# Editing a minibinder against the pseudopilin GspG

The target is GspG, the major pseudopilin of a type II secretion system from Pseudomonadota: MIIALLAGFVGPRIFSNVDSAKEKTALRQMHSLADALGQYRLDTGSYPTESQGLNALTEQPSDSTSWHGPYLTQQVPLDPWGNPYQWHNPTREKNSVNEVDITSGGKDGNSIVYGF

The starting design is an 80-residue helical minibinder: HFLHFFKSILEYFKKNAKYVKDKESVEKMLQKMREMLRVFVEILRNENLSEEESEEIKSDYRIFFRLKNDLYDRYYDLLQ

Modelled complex:
Amino acid sequence: MIIALLAGFVGPRIFSNVDSAKEKTALRQMHSLADALGQYRLDTGSYPTESQGLNALTEQPSDSTSWHGPYLTQQVPLDPWGNPYQWHNPTREKNSVNEVDITSGGKDGNSIVYGF
Amino acid sequence: HFLHFFKSILEYFKKNAKYVKDKESVEKMLQKMREMLRVFVEILRNENLSEEESEEIKSDYRIFFRLKNDLYDRYYDLLQ
């Protein structure tokens, strides 16, 4: 059965390479989001609250007079797996000195965390 | 007087980022950089600054923020 053989040979190797590329894309996107959050903080004095979320980078919060966004040229991207990035303020990293984090659920719950 | 102080701090971290080699040293440097970024923001919001002083401190903040993110990216795997 040639289909079963091809699936066994190609599947794991192809998926591994795609996952590595997606992880690199996620880290690059989170770096760009972190840069935008740095500009937001410079203008407003703080990072967005957890409830304000990453949308504060593109939509002026109702009670902010110092917002000088948008801080991204496009909408907040989805992660490479098609899910929203999570914004945590304060960070949900355990035993971390970071203030905040951006988190992707990654592949199969293997989260990628960008803390700062 | 803030302008000279912040430029000196920026130069210190530019020079010393290369000497960190292990997870603990990188974490300590990142923590010090986080604390300094907080000071930039506090001064911009709480001090009476001229427009020139304010813009120069904002410029230094942007460079410092990028330097910190670049350091974090360089050592991302080590920090996990």
């Amino acid at each position: 059965m040639i289909i079963a053989l091809l699936a066994g040979f190609v599947g794991p190797r192809i998926f591994s390479n795609v996952d590595s590329a997606k992880e690199k894309t996620a880290l690059r996107q989170m770096h760009s989001l972190a840069d935008a959050l740095g500009q937001y903080r410079l203008d407003t004095g703080s990072y967005p609250t957890e409830s304000q979320g990453l949308n504060a980078l593109t939509e002026q919060p109702s009670d902010s007079t110092s917002w000088h966004g948008p801080y991204l040229t496009q909408q907040v991207p989805l992660d490479p797996w098609g899910n929203p990035y999570q914004w945590h303020n304060p960070t949900r990293e355990k035993n971390s000195v970071n203030e905040v984090d951006i988190t992707s659920g990654g592949k199969d719950g293997n989260s990628i965390v960008y803390g700062f | 007087h803030f302008l000279h102080f912040f430029k000196s701090i920026l130069e210190y971290f530019k020079k010393n980022a290369k000497y960190v080699k292990d997870k603990e040293s990188v974490e300590k440097m990142l923590q010090k950089m986080r604390e300094m970024l907080r000071v930039f923001v506090e001064i911009l919001r709480n001090e009476n600054l001229s427009e020139e002083e304010s813009e120069e401190i904002k410029s230094d903040y942007r460079i410092f923020f990028r330097l910190k993110n670049d350091l974090y990216d360089r050592y991302y795997d080590l920090l996990q």

The binder's second and third helices cover a site with two parts: a helical face of the target, running from L27 to L42, and a neighboring patch of loop and strand around V97 to E99 and I112 to F116. All structures and outcomes here come from computer prediction, with nothing measured in an assay. Each variant is compared with the baseline, the best design so far.

## 1. R34K and K58A

The binder's R34, on helix 2, lies against the target's V97, N98 and E99, hydrogen bonding to V97 and N98. K58, on helix 3, rests on the target's L42.

Predicted affinity falls sharply, and no reliable pose emerges. Lysine has fewer hydrogen-bond donors than arginine and alanine has little reach, so either edit could be responsible.

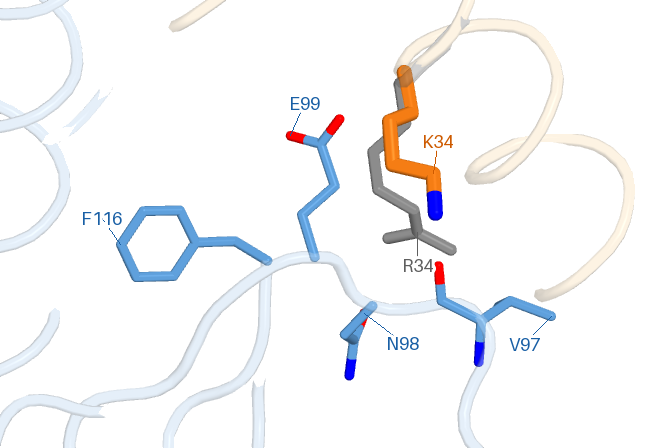
R34K overlaid on the earlier pose near target V97, N98 and E99, with the old side chain gray, the new one orange and target residues blue. Only one of the repeated predictions is pictured each time, with dashes for its possible hydrogen bonds; only those that persist from model to model count as bonds in the text.

## 2. K58W and Y72L

K58 covers the target's L42, while Y72, farther along helix 3, leans on the target's Y114 and hydrogen bonds to the backbone of V113 and G115.

This form is predicted to grip far less tightly. Its placement is too uncertain to show whether tryptophan's bulk or the lost tyrosine matters more.

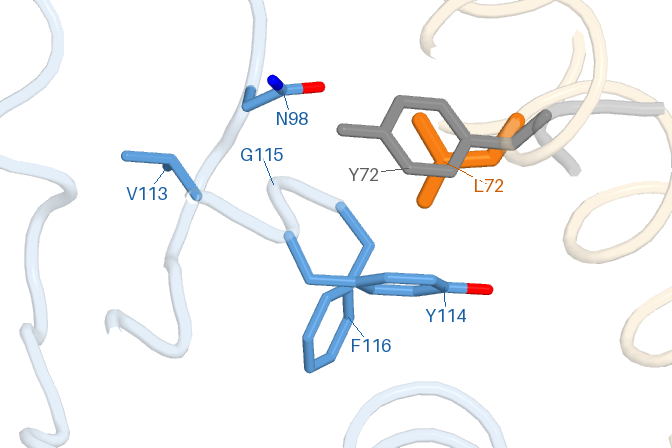
Y72L overlaid on the earlier pose beside target V113, Y114 and G115.

## 3. K58M and Y72W

Consider methionine in place of the lysine on the target's L42, and tryptophan in place of the tyrosine on its Y114.

Modelled binding worsens greatly, again without a trustworthy pose. Keeping a flexible chain at 58 and a ring at 72 is apparently not enough.

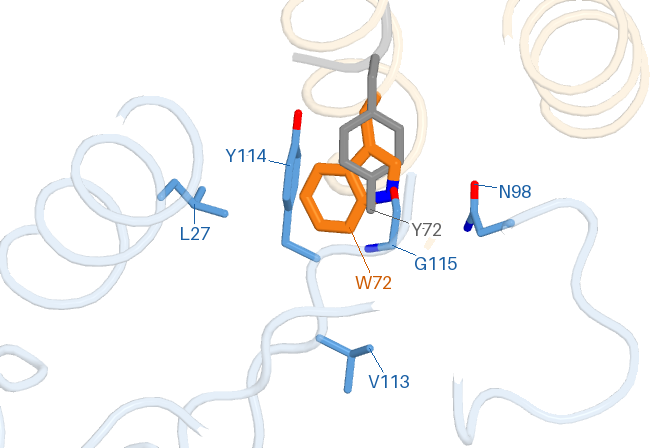
Y72W near target V113, Y114 and G115.

## 4. L44A and D70E

L44 on helix 2 only brushes the target's L42, and D70 on helix 3 grazes its H31.

As I read the prediction, this is a non-event for binding. The binder shifts, E70 meets the target's L6, and K58 forms a salt bridge with its D43. Hydrogen bonds to the target's N98, G38 and Q39 disappear, perhaps cancelling the gains. The starting design remains the baseline.

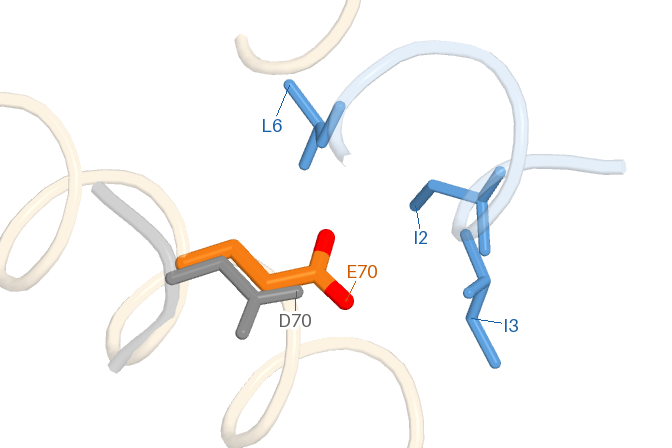
D70E near target I2, I3 and L6, with the old binder overlaid on the new pose.

## 5. R45K and K68R

R45, on helix 2, hydrogen bonds to the backbone of the target's D43 and T44. K68, on helix 3, just reaches its F116.

The predicted effect on affinity is beneficial, and both edits enter the baseline. In a shifted pose, K45 bonds to the target's G45 backbone, while R68 and the binder's F65 both settle against its F116. Arginine's flat tip suits an aromatic ring, which may help, though neither edit is tested alone.

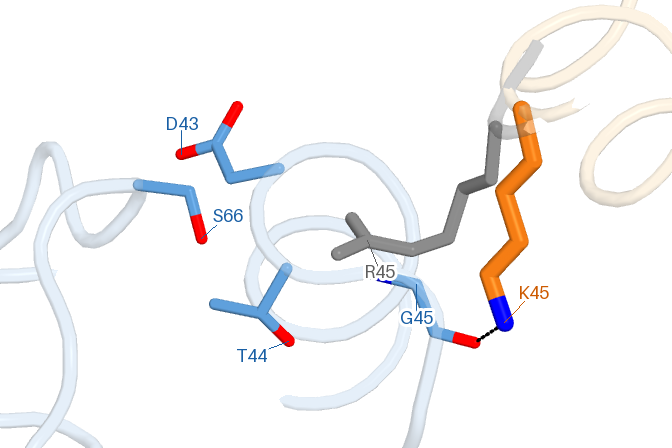
R45K beside target D43, T44 and G45.

## 6. V41Q and Y76V

V41 on helix 2 sits against the target's R41 and G45. Y76 on helix 3 touches the target's L27 and V113 and hydrogen bonds to the V113 backbone.

Computed affinity drops steeply. The binder docks differently, with Q41 bonding to the target's Y47 and V76 against its K24 and R28. Valine cannot copy tyrosine's reach or hydrogen bond, so an anchor may be missing.

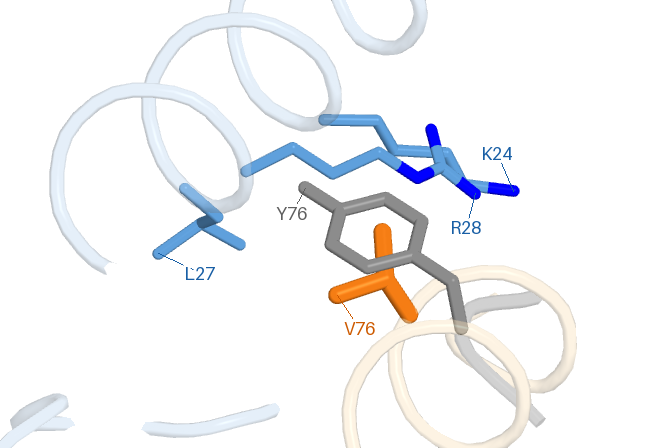
Y76V near target K24, L27 and R28, with the old binder overlaid on the new pose.

## 7. F13Y, R34N and Y76D

F13 on helix 1 makes no lasting target contact. R34 lies on the target's V97, N98 and F116, and Y76 on its L27 and V113.

The expected grip is much weaker. N34 hardly reaches the target, D76 loses steady contact, and the binder's Y72 gives up its backbone hydrogen bonds. Shortening both long side chains probably loosens the hold on the loop and strand.

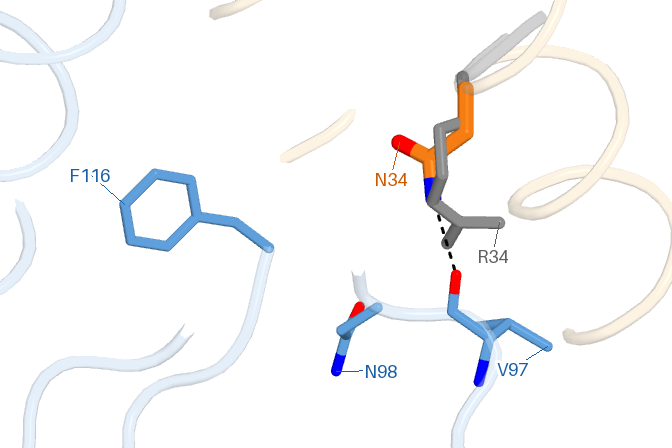
R34N near target V97, N98 and F116, with the old binder overlaid on the new pose.

## 8. F65M and R74K

Take F65, which spreads over the target's A34, D35, G38 and F116 from mid-helix 3, and R74, which has no steady contact.

Changing them to methionine and lysine greatly worsens predicted binding. M65 retains only the target's D35 and G38, and K74 stays uninvolved. Small residues such as alanine and glycine leave a shallow surface that a broad ring likely fills better.

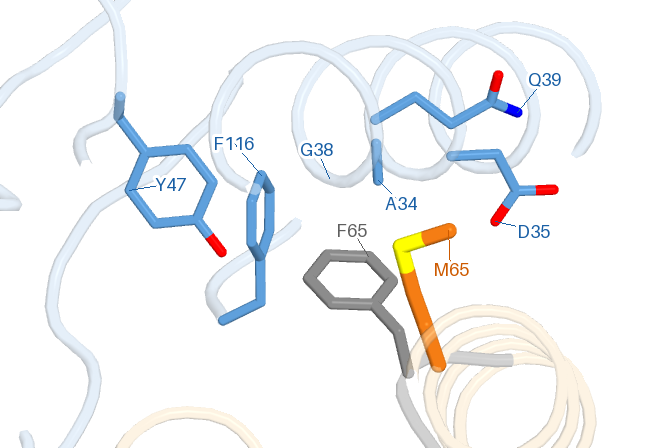
F65M beside target A34, D35, G38 and F116.

## 9. K45W and D70S

K45 hydrogen bonds to the target's G45 backbone, and D70 skims its H31.

I read this prediction as a large loss. W45 spreads across the target's D43, T44, G45 and S66, while S70 has no steady partner. The pose shifts and the binder's D73 leaves the target's Y114, suggesting that added contact at one end can cost contact at the other.

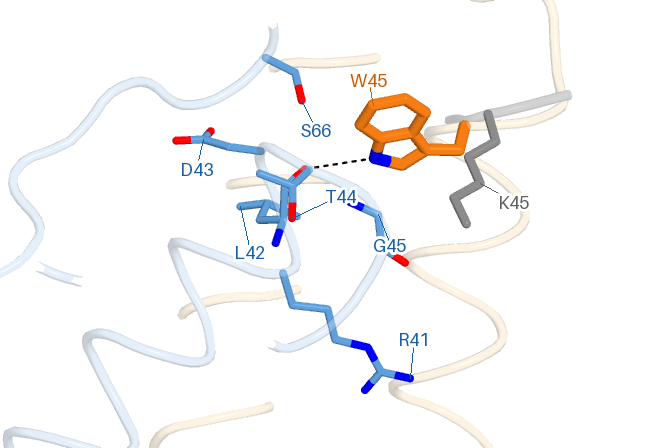
K45W beside target D43, T44, G45 and S66.

## 10. K18I, R38H and Y72L

K18 on helix 1 has no steady contact. R38 on helix 2 forms a salt bridge with the target's E99, close to its like-charged R41. Y72 lies along the target's V113 to G115.

The modelled effect is strongly detrimental. H38 loses the salt bridge, L72 moves onto the target's F116, and the binder's Y76 loses its backbone hydrogen bond. Both the missing charge and the disturbed strand contacts could contribute.

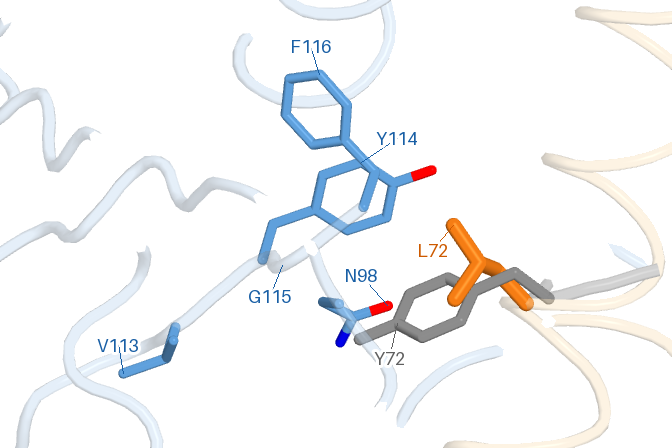
Y72L beside target V113, Y114, G115 and F116.

## 11. R62P, R68E and N69S

Along helix 3, R62 hydrogen bonds to the target's Q39, R68 rests on its F116, and N69 hydrogen bonds to its D35.

Predicted affinity plunges, and no dependable pose remains. Proline tends to disrupt helices, making it a suspect, but the other edits also reverse a charge and shorten a contact residue.

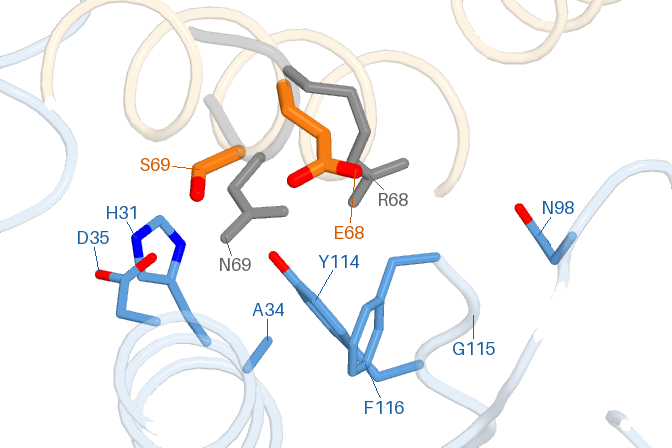
R68E and N69S overlaid on the earlier pose near target D35 and F116.

## 12. R62M, R68Y and Y76L

R62 engages the target's Q39 and L42, R68 its F116, and Y76 its L27 and V113.

This variant is predicted to hold on far less tightly. It docks differently: M62 meets the target's I3 and L6, Y68 its G11 and P12, and L76 its L27, R28 and H31. The original hydrogen bonds may help specify where the binder sits.

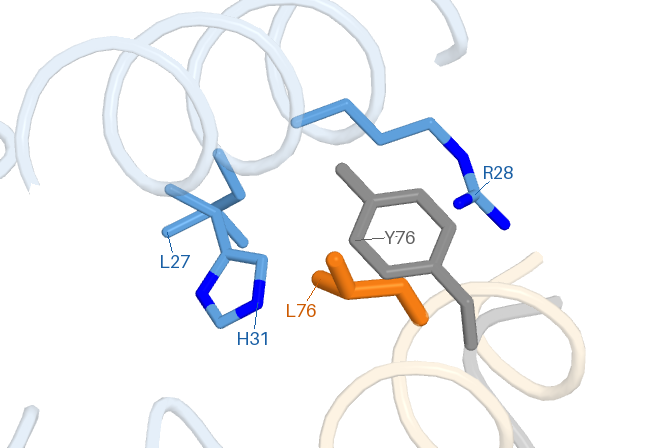
Y76L near target L27, R28 and H31, with the old binder overlaid on the new pose.

## 13. R34N and R68K

Consider shortening R34, which bonds to the target's V97 and N98, and returning R68, on its F116, to lysine.

Computed binding worsens. Both replacements make only glancing contact, so arginine's reach and flat tip probably help at one or both positions.

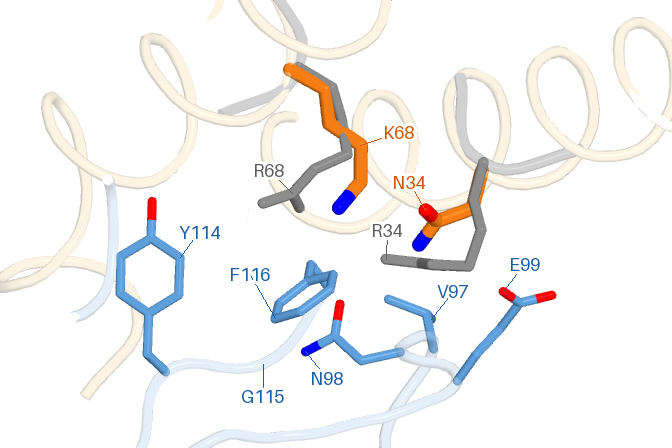
R34N and R68K near target V97, N98 and F116.

## 14. K32E, N69L and Y72H

K32 on helix 2 has no steady contact. N69 hydrogen bonds to the target's D35, and Y72 to the backbone of its V113 and G115.

To my eye, the prediction shows a gain, and all three edits join the baseline. L69 nestles among the target's H31, A34, D35 and Y114, H72 keeps a ring against Y114, and E32 stays uninvolved. The binder's R66 now forms a salt bridge with the target's D35. Leucine may fill this spot better while arginine satisfies the acid, although the credit cannot be divided.

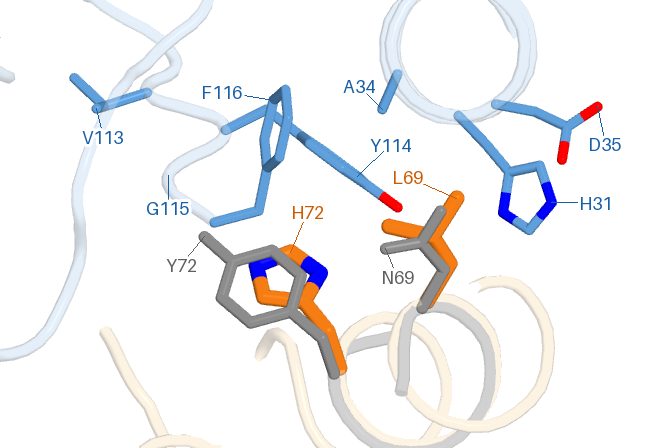
N69L and Y72H beside target H31, A34, D35 and Y114.

## 15. R66K and L69R

R66 pairs with the target's D35, and L69 fills the space beside its H31, A34 and Y114.

The expected effect on affinity is severely detrimental. K66 loses steady contact, and R69 takes over the salt bridge but packs only against the target's H31. Moving the charge seems a poor substitute for having both a salt bridge and leucine's nonpolar fit.

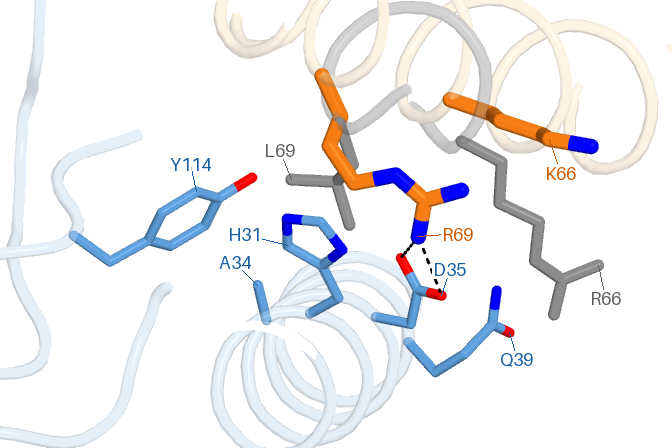
L69R and R66K near target H31, A34, D35 and Y114.

## 16. L37E and D60T

L37 on helix 2 makes slight contact with the target's R41. D60 on helix 3 has no lasting partner.

Predicted affinity rises, and both edits are carried forward. E37 forms a salt bridge with the target's R41, while T60 makes no steady contact. The charge pair is the likeliest explanation, though an indirect effect of T60 remains possible.

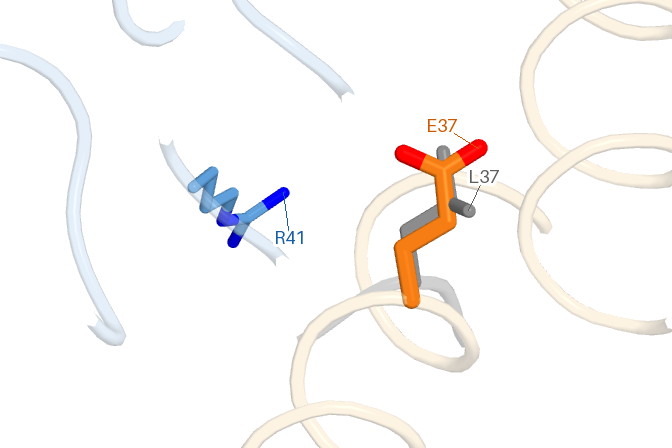
L37E beside target R41.

## 17. K58F and D73W

K58 rests on the target's L42. D73, on helix 3, hydrogen bonds to its H31 and Y114.

The modelled grip becomes much looser. F58 still touches the target's L42, but W73 lies against its L27 and H31 without either hydrogen bond. A small acceptor probably links the target's helix and strand better than a bulky ring does.

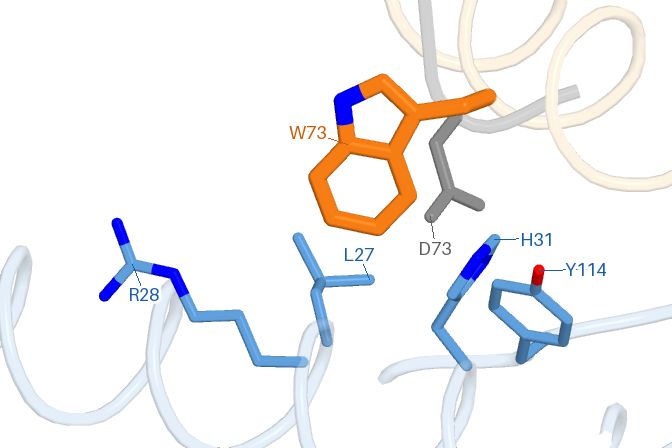
D73W near target L27, H31 and Y114.

## 18. Y19K, R34N and R38D

Take Y19 on helix 1, which has no steady contact, R34, which engages the target's V97 and N98, and R38, which pairs with its E99.

With these replaced, predicted binding worsens. N34 scarcely touches the target. D38 gains a salt bridge with the target's R41 but sits near its negative E99, so repulsion may offset the attraction.

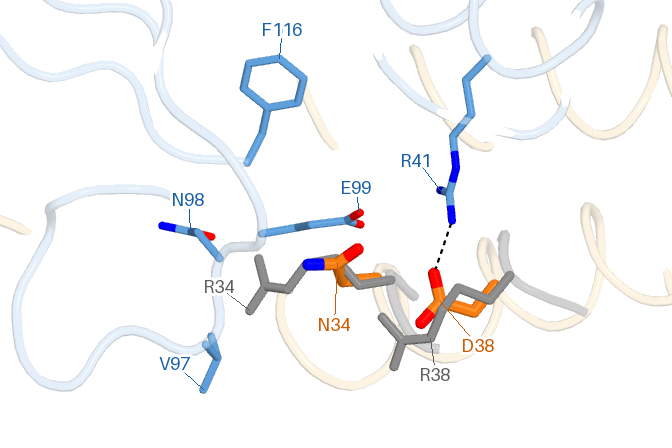
R34N and R38D near target R41, V97, N98 and E99.

## What this target wants

The best design is variant 16, predicted to bind far better than the start, with a confidently modelled interface. It carries K32E, L37E, R45K, D60T, K68R, N69L and Y72H.

Its sequence is: HFLHFFKSILEYFKKNAKYVKDKESVEKMLQEMREMERVFVEILKNENLSEEESEEIKSTYRIFFRLRLDLHDRYYDLLQ

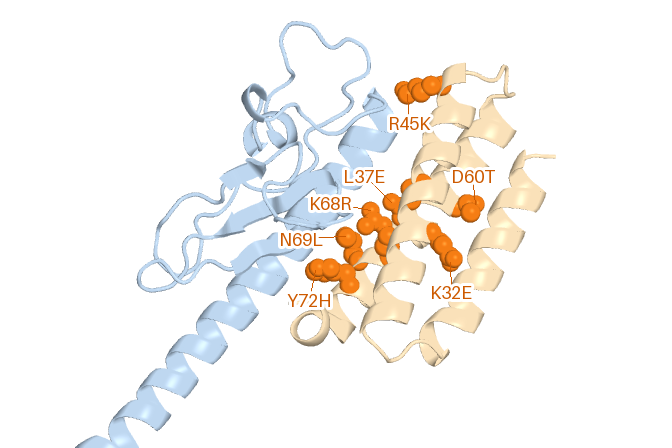
The final complex, with the target pale blue, the binder pale orange and side chains that differ from the start as orange spheres.

On binder helix 2, the predictions favor long, charged side chains: R34 reaching the target's V97 and N98, E37 pairing with its R41, and R38 with its E99.

On helix 3, they favor nonpolar F65 and L69 over the target's A34 and its neighbors, flanked by R62 and R66 to meet its Q39 and D35. K58 and Y61 cover the target's L42. Along the target's V113 to G115, the favored set is a polar ring, H72, a small acceptor, D73, and a long aromatic donor, Y76.

The predictions argue against shortening the residues at 34 and 76, removing the ring at 65, putting charge at 69, placing tryptophan at 45 or 73, and introducing proline into helix 3. Every variant changes several residues at once, so these preferences are inferences from combinations.